The target was a PH domain-containing protein from Euteleostomi.

Target sequence: MISQDESKSRPMMELRERLQPEVAELIRQQRLSRLCEGTCFRKSAARRRQDKFWYCRLSPNHKVLHYGDVEEFSQGQIPHDSLQEKLTVADIKALITGKDCPHMKEKGALRQNKDMLDLAFSILYESDEYLNFIAPDKHEYCIWTDGLNALLGKEMTSELTKSDMDTLVTMEIKLRLLDLENIQIPEAPPPIPKEPSNYDFVYDYTHCNLNC

Starting nanobody sequence (both chains numbered sequentially): QVQLVESGGGSVQAGGSLRLSCAASGNTDSIRAMGWFRQGPGKEREGVASIRLKSGRTYYTDSVKGRFTISQDNAKNTIYLQMNSLKPEDTAMYFCAGGKIPEVGRFDPDDADYWGRGTQVTVSS

Predicted structure:
Amino acid sequence: MISQDESKSRPMMELRERLQPEVAELIRQQRLSRLCEGTCFRKSAARRRQDKFWYCRLSPNHKVLHYGDVEEFSQGQIPHDSLQEKLTVADIKALITGKDCPHMKEKGALRQNKDMLDLAFSILYESDEYLNFIAPDKHEYCIWTDGLNALLGKEMTSELTKSDMDTLVTMEIKLRLLDLENIQIPEAPPPIPKEPSNYDFVYDYTHCNLNC
Amino acid sequence: QVQLVESGGGSVQAGGSLRLSCAASGNTDSIRAMGWFRQGPGKEREGVASIRLKSGRTYYTDSVKGRFTISQDNAKNTIYLQMNSLKPEDTAMYFCAGGKIPEVGRFDPDDADYWGRGTQVTVSS
């Protein structure tokens, strides 16, 4: 019921500014929770081979990235123990994106990987090693680059974060205005789930991850 | 530019041992993993063992686990395959390969940028 003109009033702009840190923290928690669920990434096969996949997720304590081969696990449930490779978050030096990624600089990659540049990111860690990624889509790219920036103590700057911030702040303002007018109006759904739905997902690309 | 040279092949009786070597030379900066493949008569080329050169992590096909050991000497840009308890079904041309690191899993032919010419291993009964 709030018009665009009401949302731009001076009291509303002051409320927006007060809400932004709280909403940003909710978004940060959502990104890290999504990283804990993990993502199935396509392997970087160069030729006319069948697609092959690998999986990467953040541990629940946020200290370790676990990853492993999932070629034989097409059901979307990846046992925690099958991810035998580890990368300690504290060893991460930088997030690299786009054309600066080593796998985008390889000879021959420049010729046919232009569409993949918007999905490419890399983790630089400890002994100048790289872990290279190509996100399955732009949504997962934004989730992972936001989550990795958050782990590094850096600002989340993706288009997804900008959209989420605007949406959630506006929704919270509307809920507060409805509470002031009438207490019998039902509350809107919670903006970010905090329930244990993260424990029991069954997707081809996700798994139940109650453990580290 | 990059050359992979295998050595150590030959003939041996069943139960015997051989040690294969593969030396990499040239501009090896792009090689992150190396491994051994084999091709028997009338069969497709199959992976045998591989190693990630920086981490030292190894992978073996099931038919050779416990009998074969892959290792490396980084100072010489060389990998080795120690083959023990050889069986006639191990008879094949053995190829060294090198290339980019797979994200995980075994070193796949698609990961190989460079191939050696091969060395014959023959195991007689």

All structures, and all effects on binding, were predicted by computer rather than measured.

The first variant put phenylalanine in place of Asp110, in the binder's CDR3 loop, and was predicted to be harmless. The aspartate had only grazed the target's Arg47, whereas the ring rested against neighbouring Arg48. This exchange brought no evident advantage, and the starting design remained the running best.

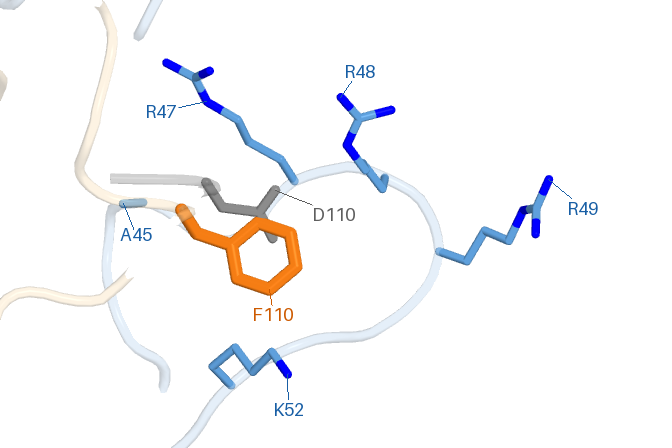
Phenylalanine (orange) in place of the binder's Asp110 (gray), with target residues including Arg47 and Arg48 in blue. Here and below, any dashes link polar atoms that lie close in one sampled model; the text goes by what most predictions agree on, which may be fewer bonds.

Proline in place of Val104, also in CDR3, gave a large predicted gain and became the running best. Valine had lain against the target's Trp54, Tyr67, Gly68 and Asp69. Proline kept both aromatic partners, reached Leu131 and made a backbone hydrogen bond to the target's Lys43. Nearby, binder Ile101 settled against target His103 and Glu106, while binder Glu103 traded contact with Trp54 for a hydrogen bond to the Ala45 backbone. Proline restricts the backbone, so it may have held the loop in a shape suited to this hydrophobic patch.

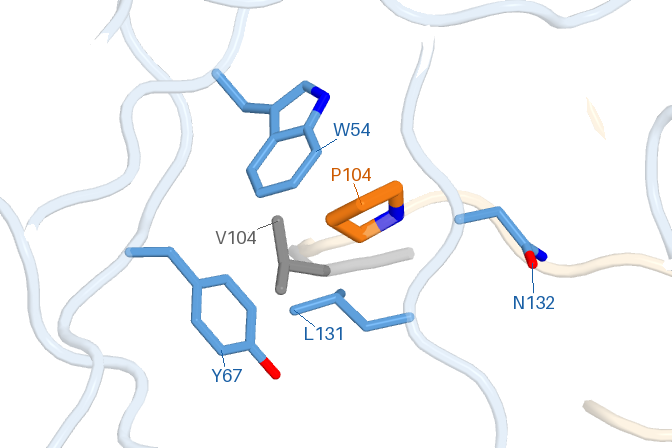
Proline in place of Val104, with the old binder overlaid on the new pose, beside target Trp54, Tyr67 and Leu131.

With glycine in place of Asp108 in CDR3, the modelled interface deteriorated sharply. The aspartate had formed a salt bridge with the target's Lys52, and without it the binder could not be placed reliably. Lost charge and added flexibility were both plausible causes.

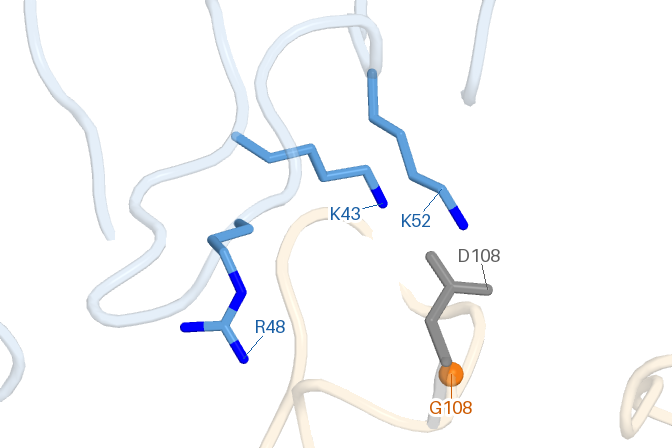
Glycine in place of Asp108, with target Lys43, Arg48 and Lys52.

Threonine in place of Arg32, in CDR1, left the ranking about level and was not kept. Arginine had hydrogen-bonded to the backbone of target Asp128, but threonine found no lasting partner. The pose shifted, with binder Ile101 losing contacts as binder Pro102 gained them with target His103 and Asn132, perhaps in compensation.

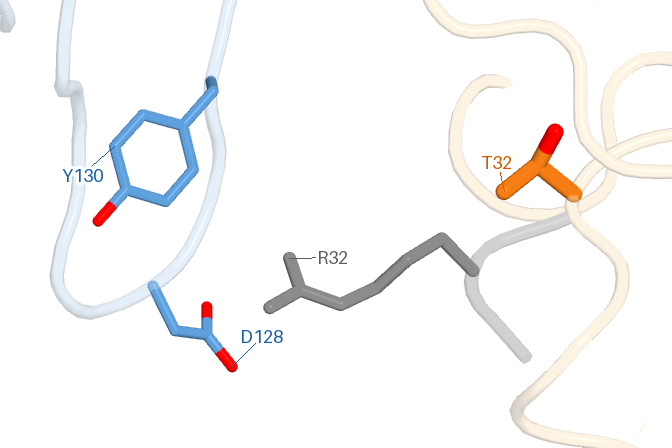
Threonine in place of Arg32, with target Asp128 and Tyr130.

Isoleucine in place of Gly105 in CDR3 was predicted to be neutral and was set aside. Glycine had only brushed the target's Tyr67 and Asp69, while isoleucine pressed against both, plus Gly68 and Glu85. However, binder Pro104 lost Tyr67 and binder Arg106 lost its backbone bond to Asp69, suggesting that the added bulk gained contacts at its neighbours' expense.

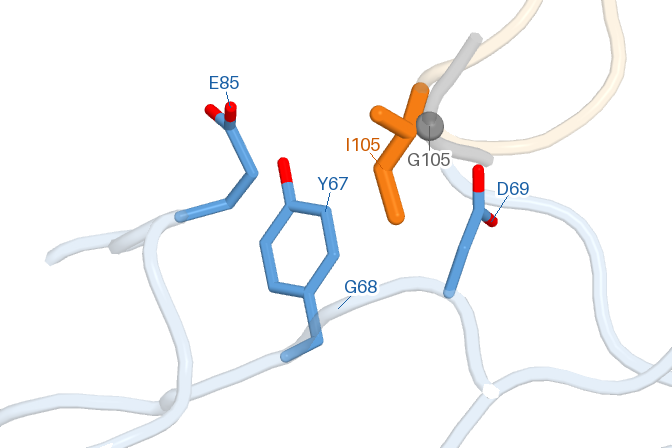
Isoleucine in place of Gly105, with target Tyr67, Gly68, Asp69 and Glu85.

In CDR2, threonine in place of Lys54 made little predicted difference and was not adopted. Both side chains lay against the target's Glu129, and threonine added a hydrogen bond to it. Such bonds often yield little because they replace bonds to water.

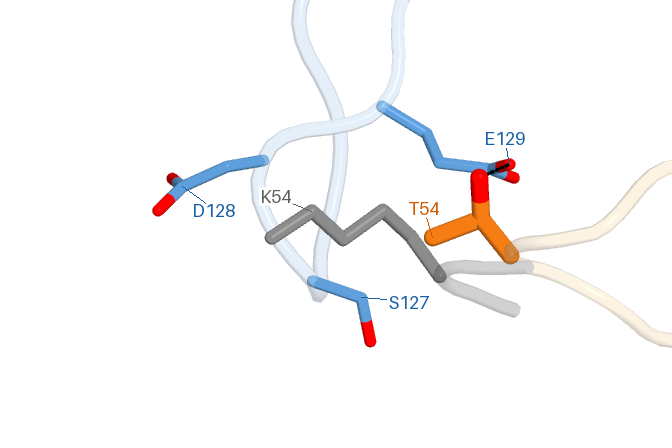
Threonine in place of Lys54, with target Ser127, Asp128 and Glu129.

Asparagine in place of Glu103 in CDR3 improved the modelled interface and joined Pro104 in the running best. The shorter, neutral residue kept the contact with target Lys43 and the hydrogen bonds to Ser44, giving up the bond to Ala45. Elsewhere, binder Arg32 gained a salt bridge with target Glu129. The site apparently needed hydrogen bonding more than negative charge.

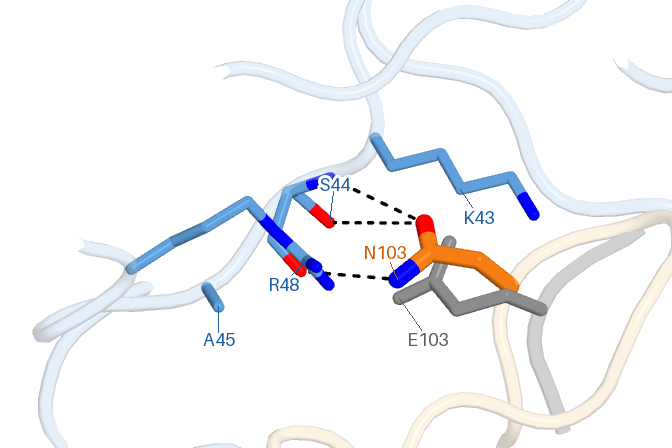
Asparagine in place of Glu103, with target Lys43, Ser44 and Ala45.

Valine in place of the binder's Asp108 ranked worse. Aspartate had formed salt bridges with the target's Arg48 and Lys52, whereas valine scarcely reached Lys43 and Lys52. Since flexible glycine and branched valine both lost ground, the missing charge was the likeliest shared cause.

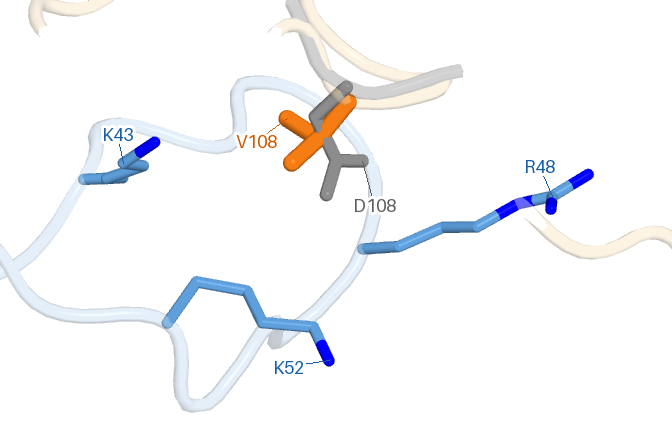
Valine in place of Asp108, with target Lys43, Arg48 and Lys52.

Threonine in place of the binder's Asp110 brought a predicted loss. In the running best, this aspartate now made a salt bridge with target Arg47, which threonine exchanged for contact with Gln50. The bridge between binder Arg32 and target Glu129 also disappeared. The small side chain probably offered too little surface to repay those losses.

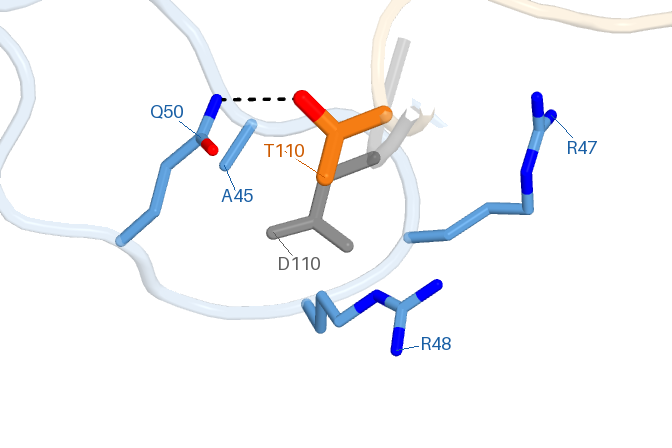
Threonine in place of Asp110, with target Arg47, Arg48 and Gln50.

A variant with asparagine in place of Arg57, in CDR2, ranked about the same, so arginine stayed. Its salt bridge with the target's Glu85 became a hydrogen bond, and binder Ile101 gained a backbone bond to target Lys107. A neutral polar partner seemed sufficient for Glu85.

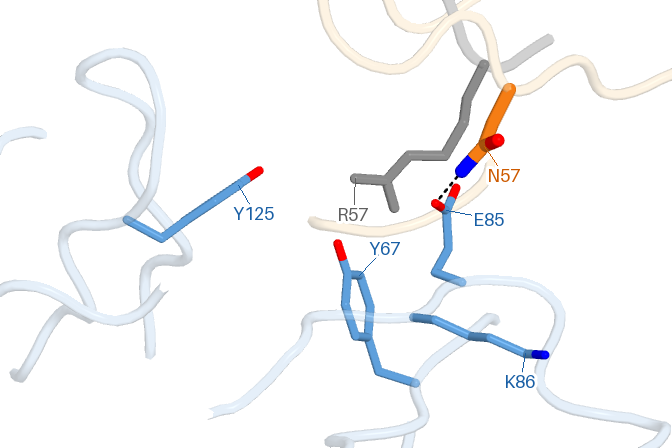
Asparagine in place of Arg57, with target Tyr67, Glu85 and Lys86.

Tryptophan in place of the binder's Asn103 was predicted to be harmful. The large ring touched the target's Lys43, Ser44, His103, Asn132 and Ile134, but the hydrogen bonds to Ser44 vanished, as did the salt bridge from binder Arg32. Both glutamate and asparagine had bonded to Ser44, which suggested that broader contact could not replace that polar fit.

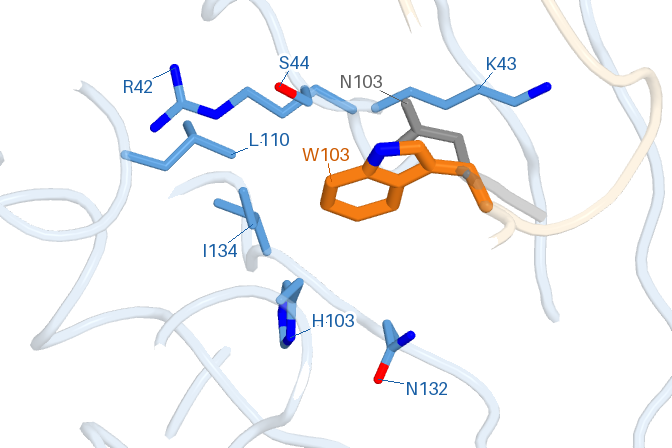
Tryptophan in place of Asn103, with target Lys43, Ser44, His103, Asn132 and Ile134.

With threonine in place of Asp111 in CDR3, the modelled interface deteriorated. A salt bridge with target Arg48 gave way to a glancing contact with Ser44, and binder Arg106 lost its backbone bond to target Asp69. This basic target loop appeared to favor an acidic partner here.

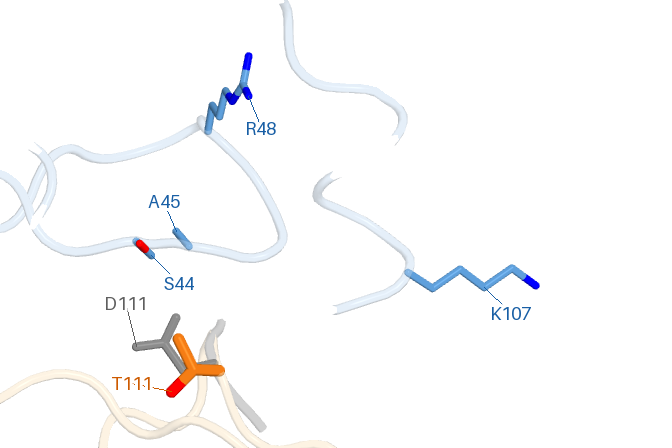
Threonine in place of Asp111, with target Ser44, Ala45 and Arg48.

Tryptophan in place of Tyr59, in CDR2, produced neither a predicted gain nor a loss and was dropped. Tyrosine had hydrogen-bonded to the target's Glu85, while tryptophan made no consistent contact, so that bond looked dispensable.

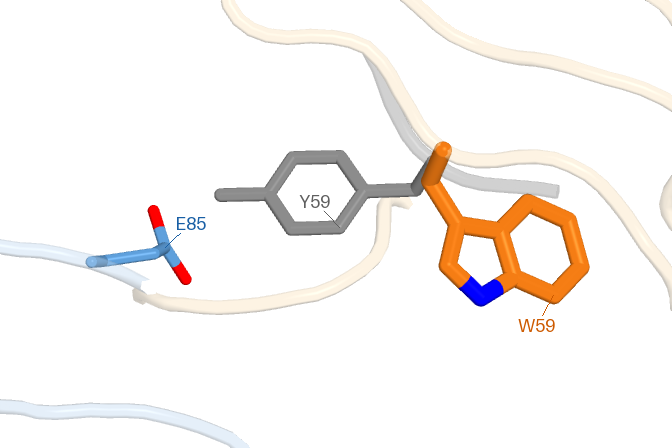
Tryptophan in place of Tyr59, with target Glu85.

Tryptophan in place of Arg106 in CDR3 was predicted to be harmless, leaving the running best unchanged. The salt bridge with target Asp69 and the backbone bond to Lys43 were lost, but the backbone bond to Asp69 survived. The main chain may have mattered more here than the side chain.

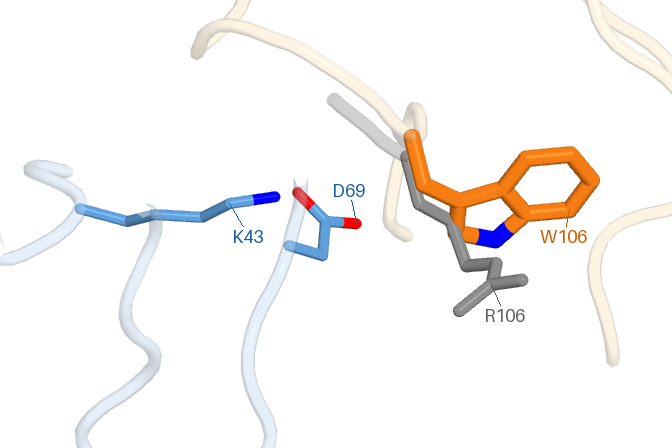
Tryptophan in place of Arg106, with target Lys43 and Asp69.

Leucine in place of the binder's Gly105 caused a large predicted loss. Where glycine had made only faint contact, leucine met the target's Tyr67, Gly68, Asp69 and Glu85. New salt bridges formed from CDR3, but binder Arg32 and Lys54 lost target Glu129, and binder Tyr59 lost its bond to Glu85. Isoleucine had met the same residues harmlessly, so bulk alone could not explain the result. Side-chain shape, or the intervening edit at binder position 103, may have made the difference.

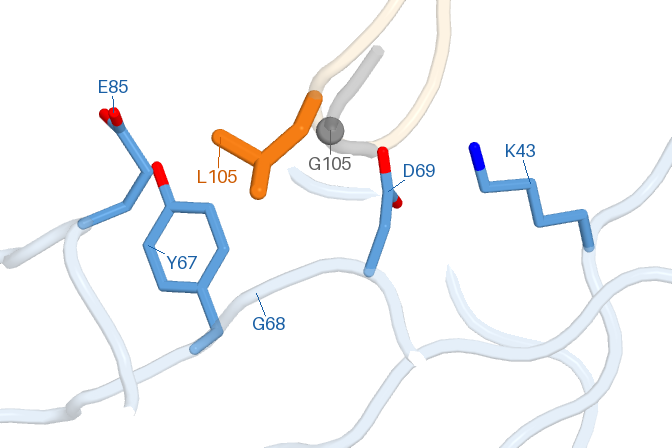
Leucine in place of Gly105, with target Tyr67, Gly68, Asp69 and Glu85.

Phenylalanine in place of Asp110, now in a binder carrying Asn103 and Pro104, was predicted to be helpful and became the running best. It surrendered the salt bridge with target Arg47 and nestled against Lys43, Ala45, Gln50 and Lys52, while binder Asp108 switched its salt bridge from Lys52 to Lys43. The carbon chains of lysine and glutamine can offer a ring useful nonpolar surface. The same edit had been neutral in the starting design, so the intervening edits had probably positioned the loop to reach this site.

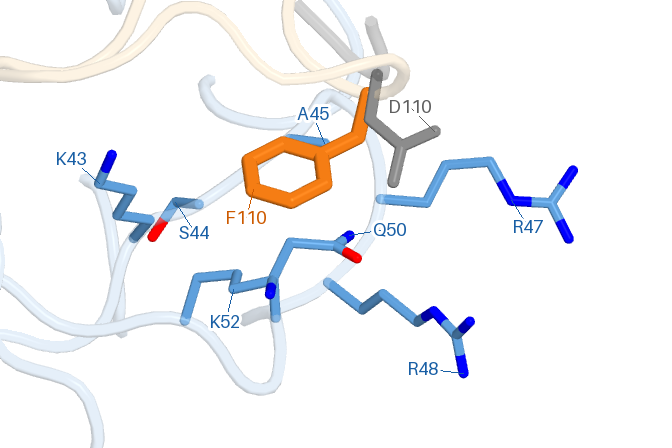
Phenylalanine in place of Asp110, with target Lys43, Ala45, Gln50 and Lys52.

Isoleucine in place of Thr58, in CDR2, left the ranking essentially unchanged and was not kept. Neither residue made persistent contact with the target.

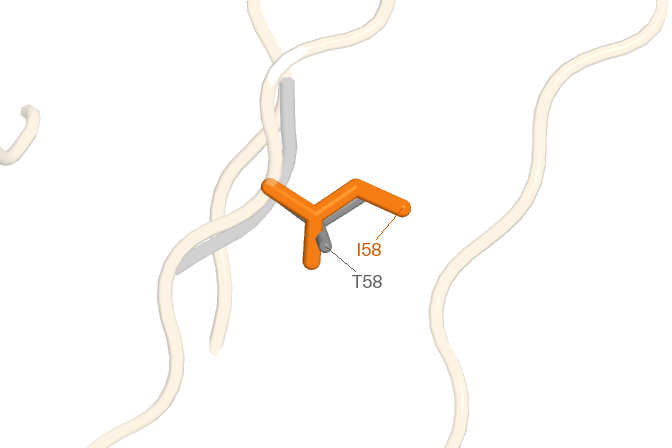
Isoleucine in place of Thr58, with no target residue near enough to be drawn.

The overall best design carried asparagine in place of Glu103, proline in place of Val104 and phenylalanine in place of Asp110. It ranked far better than the start, and its interface was predicted with confidence.

Its sequence: QVQLVESGGGSVQAGGSLRLSCAASGNTDSIRAMGWFRQGPGKEREGVASIRLKSGRTYYTDSVKGRFTISQDNAKNTIYLQMNSLKPEDTAMYFCAGGKIPNPGRFDPFDADYWGRGTQVTVSS

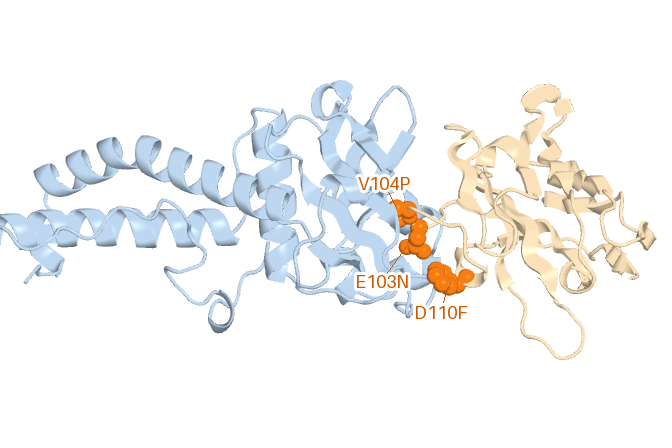
The whole final complex, with the target pale blue, the binder pale orange and the changed side chains as orange spheres.

Overall, the predictions favored an interface carried by CDR3. They preferred proline at binder position 104, against the target's Trp54, Tyr67 and Leu131, and a compact hydrogen-bonding residue at 103, facing target Ser44. With those present, they favored phenylalanine at 110, among the target's Lys43, Ala45, Gln50 and Lys52. Aspartates at binder positions 108 and 111 were worth keeping near the target's basic residues, whereas binder positions 32, 106 and those tried in CDR2 tolerated their single edits. The changes to avoid were removing either of those aspartates, or placing tryptophan at 103, threonine at 110 or leucine at 105, where glycine sufficed.